Researcher: The target is an SCP2 sterol-binding domain-containing protein from Spirosoma spitsbergense: MKTKHTVSQAIEHLQSKLSFQTMNQIQTIFGFHFKDINEDYTLDAQNENGRGWLKGSPAMNQLNATIQVTLTSEDFAKLVFGELNPMAGMATGRMWLKGDFKQALKLDRLLKG

The starting design is a 69-residue minibinder: SARELLRELKRRQEELVERYGVEDKPEFKATRHTVRMMEASEGEEDEELEEFYERFYEVAREYLERLVQ

Structure prediction before any mutation:
Amino acid sequence: MKTKHTVSQAIEHLQSKLSFQTMNQIQTIFGFHFKDINEDYTLDAQNENGRGWLKGSPAMNQLNATIQVTLTSEDFAKLVFGELNPMAGMATGRMWLKGDFKQALKLDRLLKG
Amino acid sequence: SARELLRELKRRQEELVERYGVEDKPEFKATRHTVRMMEASEGEEDEELEEFYERFYEVAREYLERLVQ
């Protein structure tokens, strides 16, 4: 039976895996924009004291993201649960990145946890 | 090297535009956007970044070739 994951389920999954060590492997701030529902989230993984996943854009949370990720909420859930390859997402336009591309490799670290 | 992979992708993109007129196809535009971001992030290369570029190169090349098959 095929099931769909919500963005809330995906964020809860990532938050449950977001350890002190994972934040140290990331050491940056991501912005996420879900274009289909027009909602923003922030991942504050800048250091060991990062706040983790926050509702709202980086600007609304008074944070400066190094990279912004734009995609649908459905595709975000697929990324998190291994149903969408991030390289394919970039190559096909399902995942659109802006900002410092060197930080994009850290998305891999986030997804693998 | 990551720089060589980027040059190869750009060369192929230019060839595809010239020979097949693919510049308005969504997947071509997406790949070109990502290559431009990779170029704009020039700085010190490291092994992890080169591996990431290699992974993208392999996937992007496959999608670019599908545009003309």

Where do they meet?

Modeller: Binder helices 2 and 3 cover a hydrophobic patch formed by the target's Met87, Ala88, Met90, Ala91, Phe101, Ala104 and Leu105, bordered by Thr92, Trp96, Lys102, Asp108 and Arg109. Every residue we mention above 69 is the target's; the rest are the binder's. All structures and binding effects here are computed predictions, not experimental measurements.

Researcher: The first candidate has glutamine in place of Ser41, proline in place of Glu48 and leucine in place of Phe56. Ser41 touches Lys102, Glu48 meets Leu105 and salt-bridges Arg109, and Phe56 covers Met87, Met90 and Ala91.

Modeller: It underperforms badly in silico, with no reliable placement on the target. Proline may disrupt helix 3, and leucine may underfill the patch.

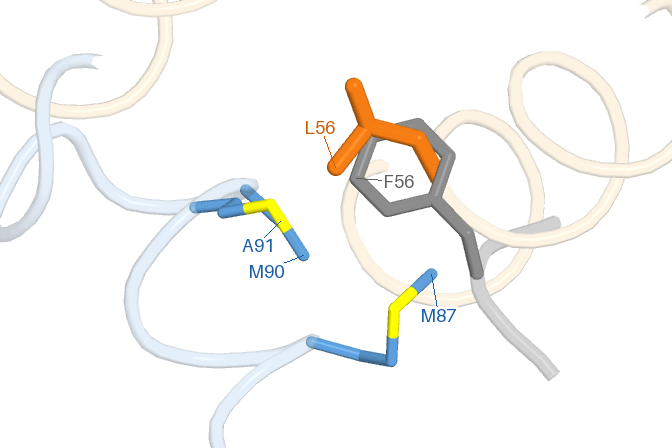
Leucine (orange) in place of Phe56 (gray), with target Met87, Met90 and Ala91 (blue). Each close-up shows one of several predicted models, with close polar atoms joined by dashes; the discussion ignores those that don't recur across predictions.

Researcher: What about arginine in place of Pro26, glutamate in place of Tyr57 and threonine in place of Val59? Only Val59 has steady contacts, with Met87 and Ala88.

Modeller: This is predicted to boost binding and becomes the working design. Arg26 reaches Thr92, Thr59 keeps valine's partners, and Glu57 makes no steady contact. Arginine's reach may help, though its contribution isn't isolated.

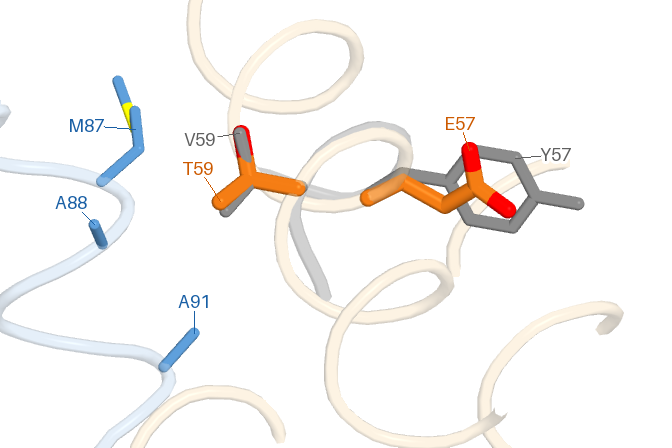
Threonine in place of Val59 and glutamate in place of Tyr57, with target Met87, Ala88 and Ala91.

Researcher: And serine in place of Arg26, tryptophan of Glu42, isoleucine of Tyr53 and phenylalanine of Tyr63? The old residues contact Thr92, Lys102, Phe101, and Ala88 plus Thr92, respectively.

Modeller: That underperforms the working design in silico. Positions 26, 42 and 53 lose their contacts, and Phe63 keeps only Thr92. These losses apparently outweigh a new salt bridge from Glu44 to Lys102.

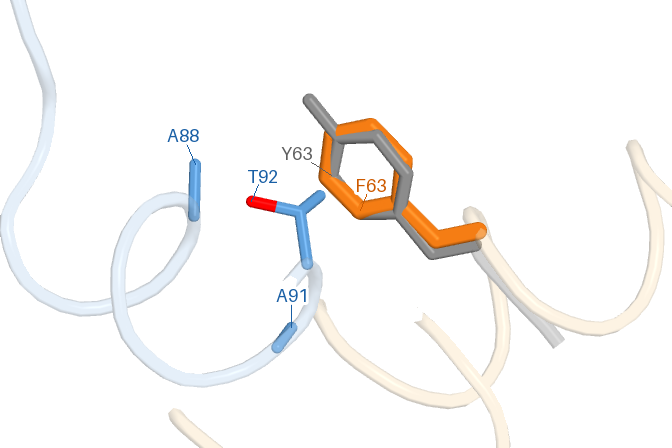
Phenylalanine in place of Tyr63, with target Ala88, Ala91 and Thr92.

Researcher: Next is histidine in place of Arg26, tyrosine of Glu48 and phenylalanine of Tyr53, where the existing partners include Thr92, Arg109 and Phe101.

Modeller: The combination is predicted to diminish binding sharply. His26 hydrogen-bonds to Thr92's backbone and Phe53 retains Phe101, but Tyr48 trades the Arg109 salt bridge for a hydrogen bond to Asp108. Losing that charge pair is a plausible cost.

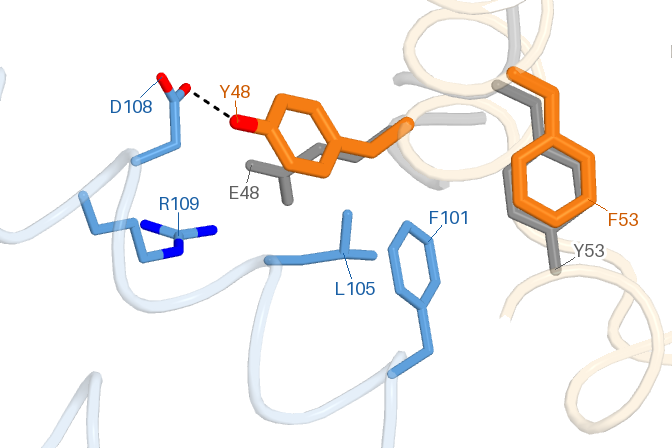
Tyrosine in place of Glu48 and phenylalanine in place of Tyr53, with target Phe101, Asp108 and Arg109.

Researcher: Suppose tyrosine in place of Glu48 comes with valine in place of Arg55 and leucine in place of Thr59. Arg55 touches Met87 and pairs with Asp108, close to the like-charged Lys112; Thr59 touches Met87 and Ala88.

Modeller: It also underperforms heavily in silico. Val55 and Leu59 preserve the packing, but both salt bridges disappear, suggesting that hydrophobic contact cannot replace charge pairing at this edge.

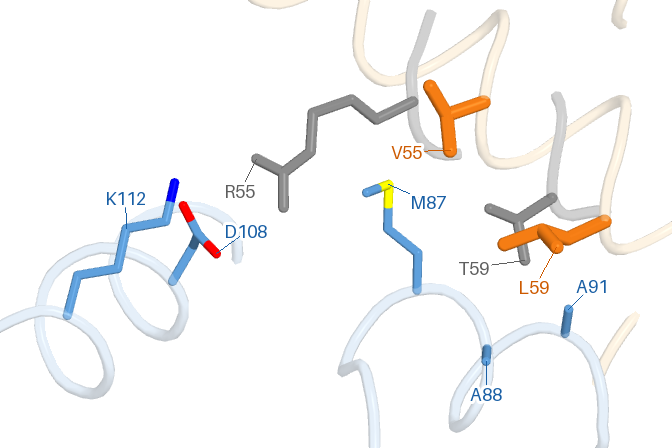
Leucine in place of Thr59 and valine in place of Arg55, with target Met87, Ala88 and Asp108.

Researcher: How about arginine in place of Ala2, isoleucine of Thr31 and valine of Tyr63? Ala2 has no steady partner, Thr31 grazes Ala91, and Tyr63 rests on Ala88 and Thr92.

Modeller: This candidate outperforms in silico, and its mutations carry forward. Ile31 and Val63 both settle against Ala91, whose methyl group probably suits compact hydrophobic neighbours. Arg2 stays off the interface.

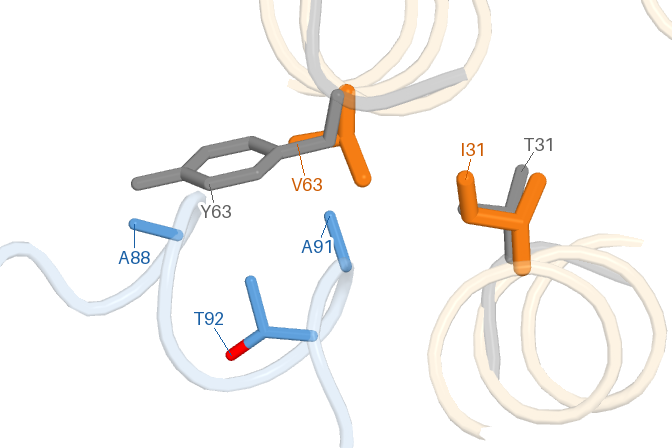
Valine in place of Tyr63 and isoleucine in place of Thr31, with target Ala88, Ala91 and Thr92.

Researcher: Then arginine in place of Glu14, alanine of Val17, valine of Ser41 and arginine of Glu58? Only Ser41 engages the target, now hydrogen-bonding to Asp100.

Modeller: The set is predicted to boost binding and gives the new working design. Val41 lies against Phe101 and Lys102, plausibly extending the hydrophobic interface. The others make no steady contact but could contribute indirectly.

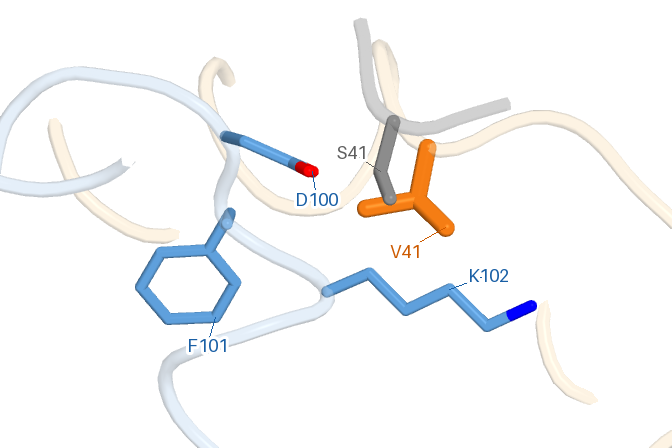
Valine in place of Ser41, with target Asp100, Phe101 and Lys102.

Researcher: Consider glycine in place of Ala30, leucine of Met37 and lysine of Ala40. Ala30 skims the surface around Gly93, Met37 spans Lys98, Gly99 and Phe101, and Ala40 has no steady partner.

Modeller: Those mutations are predicted to diminish binding. Leu37 keeps Phe101 but exchanges Lys98 and Gly99 for Leu97, Lys40 finds no partner, and Val41 loses Phe101. Flexible methionine may fit better, and glycine may loosen helix 2.

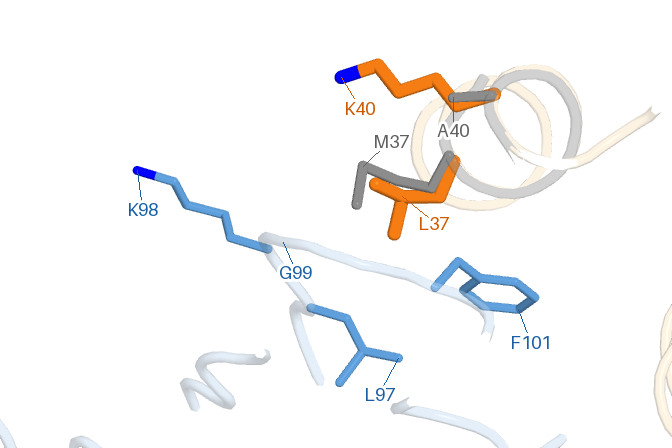
Leucine in place of Met37 and lysine in place of Ala40, with target Leu97, Lys98, Gly99 and Phe101.

Researcher: What of serine in place of Arg26, alanine of Glu27, aspartate of Glu48 and lysine of Arg55? The first two contact Thr92; the others form the salt bridges.

Modeller: It underperforms severely in silico, and its position on the target becomes uncertain. The charges at 48 and 55 are conserved, so side-chain reach may matter, although the changes facing Thr92 could also be responsible.

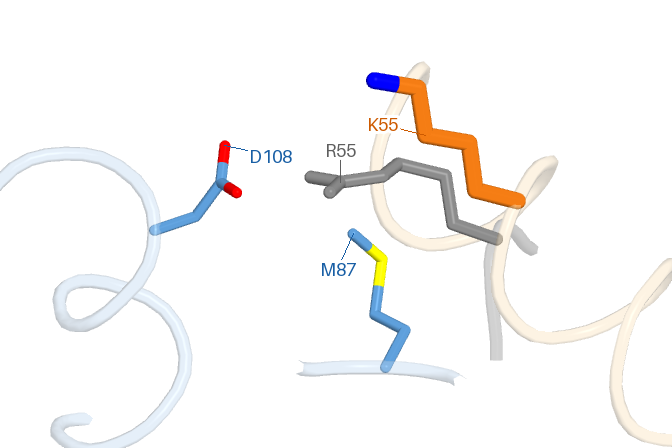
Lysine in place of Arg55, with target Met87 and Asp108.

Researcher: And tyrosine in place of both Val41 and Val63, glutamate of Arg58 and lysine of Arg66? Val41 touches Phe101 and Lys102, Val63 touches Ala91 and Thr92, and neither arginine has steady contacts.

Modeller: In silico, that underperforms. Tyr41 loses Phe101, Tyr63 shifts from Ala91 to Ala88, and the other two remain unengaged. The rings probably fit these spots less snugly than valine.

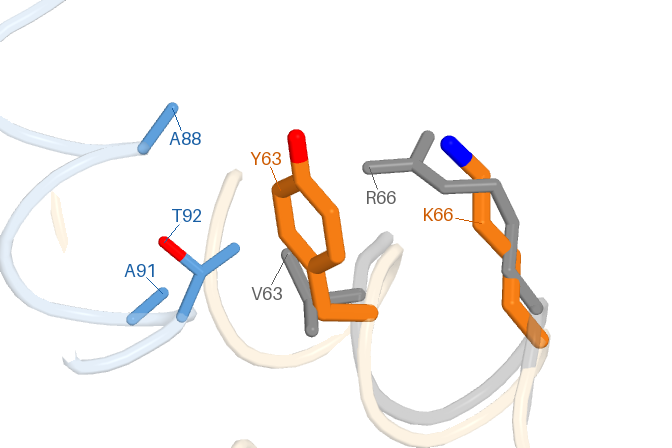
Tyrosine in place of Val63 and lysine in place of Arg66, with target Ala88, Ala91 and Thr92.

Researcher: Now take arginine in place of Glu27, asparagine of Phe52 and leucine of Val63. Glu27 and Val63 both meet Thr92, while Phe52 sits among Met87, Met90, Phe101, Ala104 and Leu105.

Modeller: This is predicted to diminish binding greatly, leaving no dependable structure for the complex. Small, polar asparagine likely leaves the hydrophobic centre unfilled.

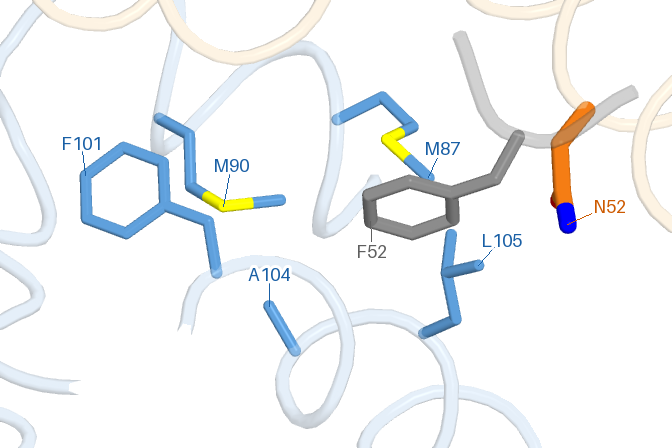
Asparagine in place of Phe52, with target Met87, Met90, Phe101, Ala104 and Leu105.

Researcher: What happens with methionine in place of Glu27, lysine of Ala30 and glutamine of Phe52? These face Thr92, the Gly93 area and that central patch.

Modeller: The candidate underperforms by a wide margin in silico, without a settled binding arrangement. Glutamine is longer than asparagine but still polar, and lysine may crowd alanine's spot.

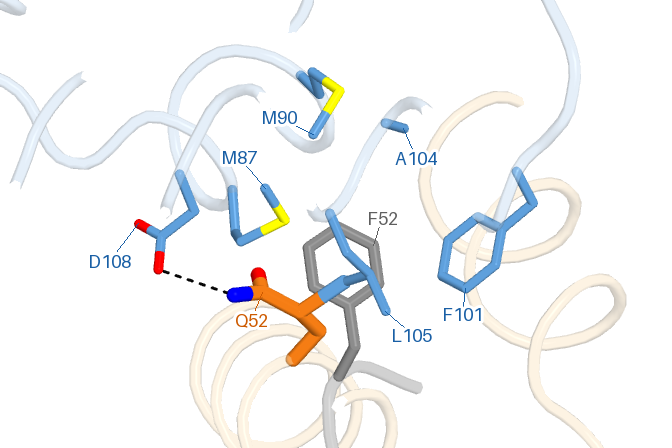
Glutamine in place of Phe52, with target Met87, Met90, Phe101 and Leu105.

Researcher: How about valine in place of Ala30, glutamate of His33 and tryptophan of Phe56? Ala30 brushes Trp96, His33 lies against it and hydrogen-bonds to both it and Leu97's backbone, and Phe56 covers Met87, Met90 and Ala91.

Modeller: Together they are predicted to diminish binding steeply. Val30 gains firmer contact with Gly93 and Trp96, but Glu33 makes neither hydrogen bond, and Trp56 and Val63 lose Ala91. Glutamate probably cannot mimic histidine's hydrogen bonding, and tryptophan may be too bulky.

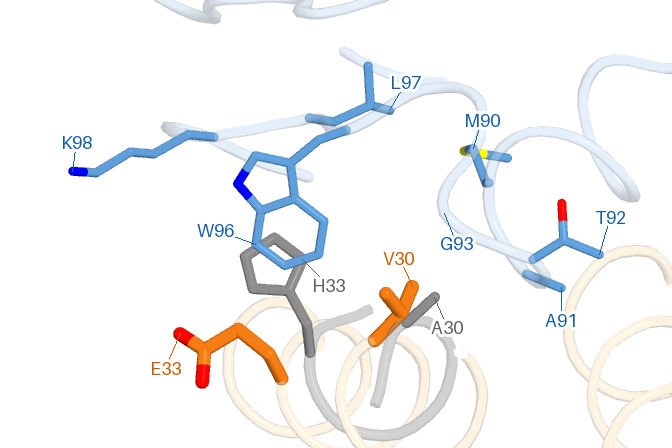
Valine in place of Ala30 and glutamate in place of His33, with target Gly93, Trp96 and Leu97.

Researcher: And threonine in place of Glu27, arginine of Phe52 and tyrosine of Phe56? Glu27 touches Thr92, and both rings contact Met87 and Met90.

Modeller: That underperforms drastically in silico, and its contacts can't be assigned reliably. Burying arginine's charge in the hydrophobic patch is a likely penalty.

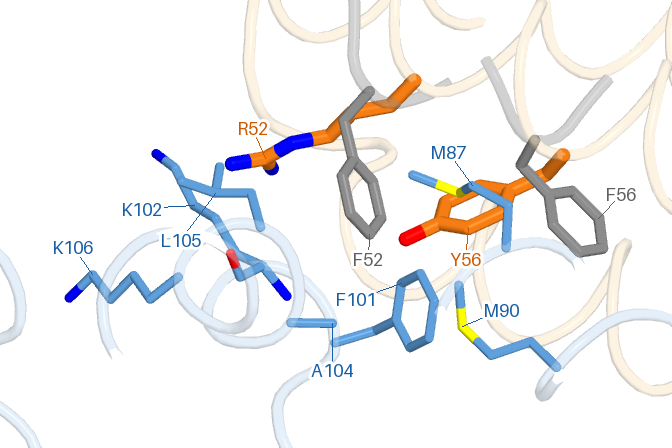
Arginine in place of Phe52 and tyrosine in place of Phe56, overlaid on the working design's pose, with target Met87, Met90 and Phe101.

Researcher: What about isoleucine in place of Arg26, phenylalanine of Lys29 and arginine of His33? Arg26 hydrogen-bonds to Thr92's backbone, Lys29 grazes Trp96, and His33 engages Trp96 and Leu97.

Modeller: These are predicted to diminish binding strongly, and no convincing complex emerges. Isoleucine's side chain cannot hydrogen-bond, and arginine may be too long for histidine's niche.

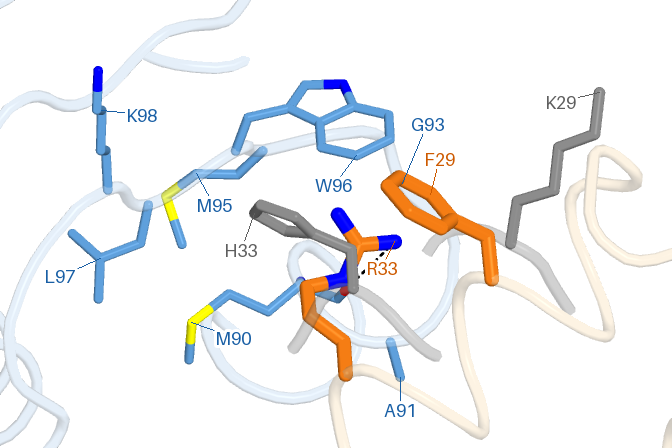
Arginine in place of His33 and phenylalanine in place of Lys29, with target Trp96 and Leu97.

Researcher: Consider aspartate in place of Glu27, isoleucine of Val41, leucine of Phe52 and glutamine of Arg55. Their current partners include Thr92, Phe101, the central patch and Asp108, respectively.

Modeller: It underperforms markedly in silico, with no trustworthy placement. Leucine is hydrophobic but may lack the ring's breadth, and glutamine cannot form a salt bridge; the effects can't be separated.

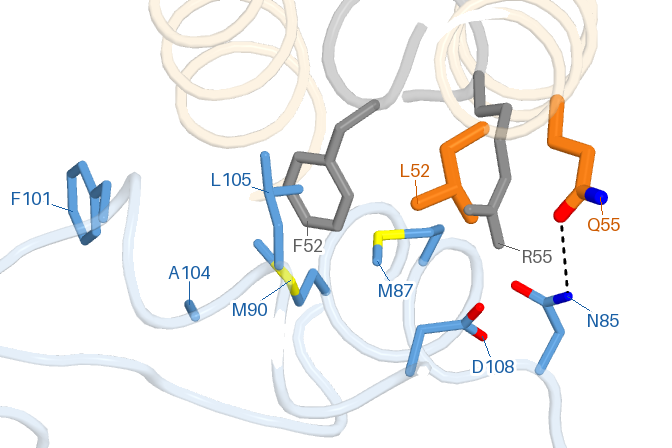
Leucine in place of Phe52 and glutamine in place of Arg55, with target Met87, Phe101 and Asp108.

Researcher: Which design comes out best?

Modeller: The working design carrying Arg2, Arg14, Ala17, Arg26, Ile31, Val41, Glu57, Arg58, Thr59 and Val63, which far outperforms the start in silico: SRRELLRELKRRQRELAERYGVEDKREFKAIRHTVRMMEAVEGEEDEELEEFYERFERTAREVLERLVQ

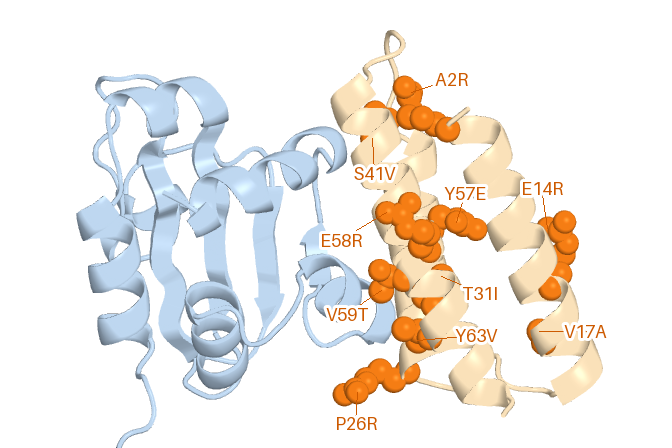
The final complex, with the target pale blue, the binder pale orange and mutated side chains as orange spheres.

Researcher: So what does this target want from a binder?

Modeller: The predictions favor Phe52 and Phe56 over the hydrophobic centre, His33 hydrogen-bonding to the target strand at Trp96 and Leu97, and Met37 against Phe101. At the charged edge, they favor Glu48 and Arg55 pairing with Arg109 and Asp108. The predicted gains come around that core, with compact hydrophobic Ile31 and Val63 at Ala91, Val41 at Phe101, and Arg26 reaching Thr92.

They argue against smaller or polar residues at 52, charged replacements for His33, tyrosine at 41 and 63, broken salt bridges, and proline or glycine within the interface helices. Since every candidate combines mutations, each single-position preference remains an inference.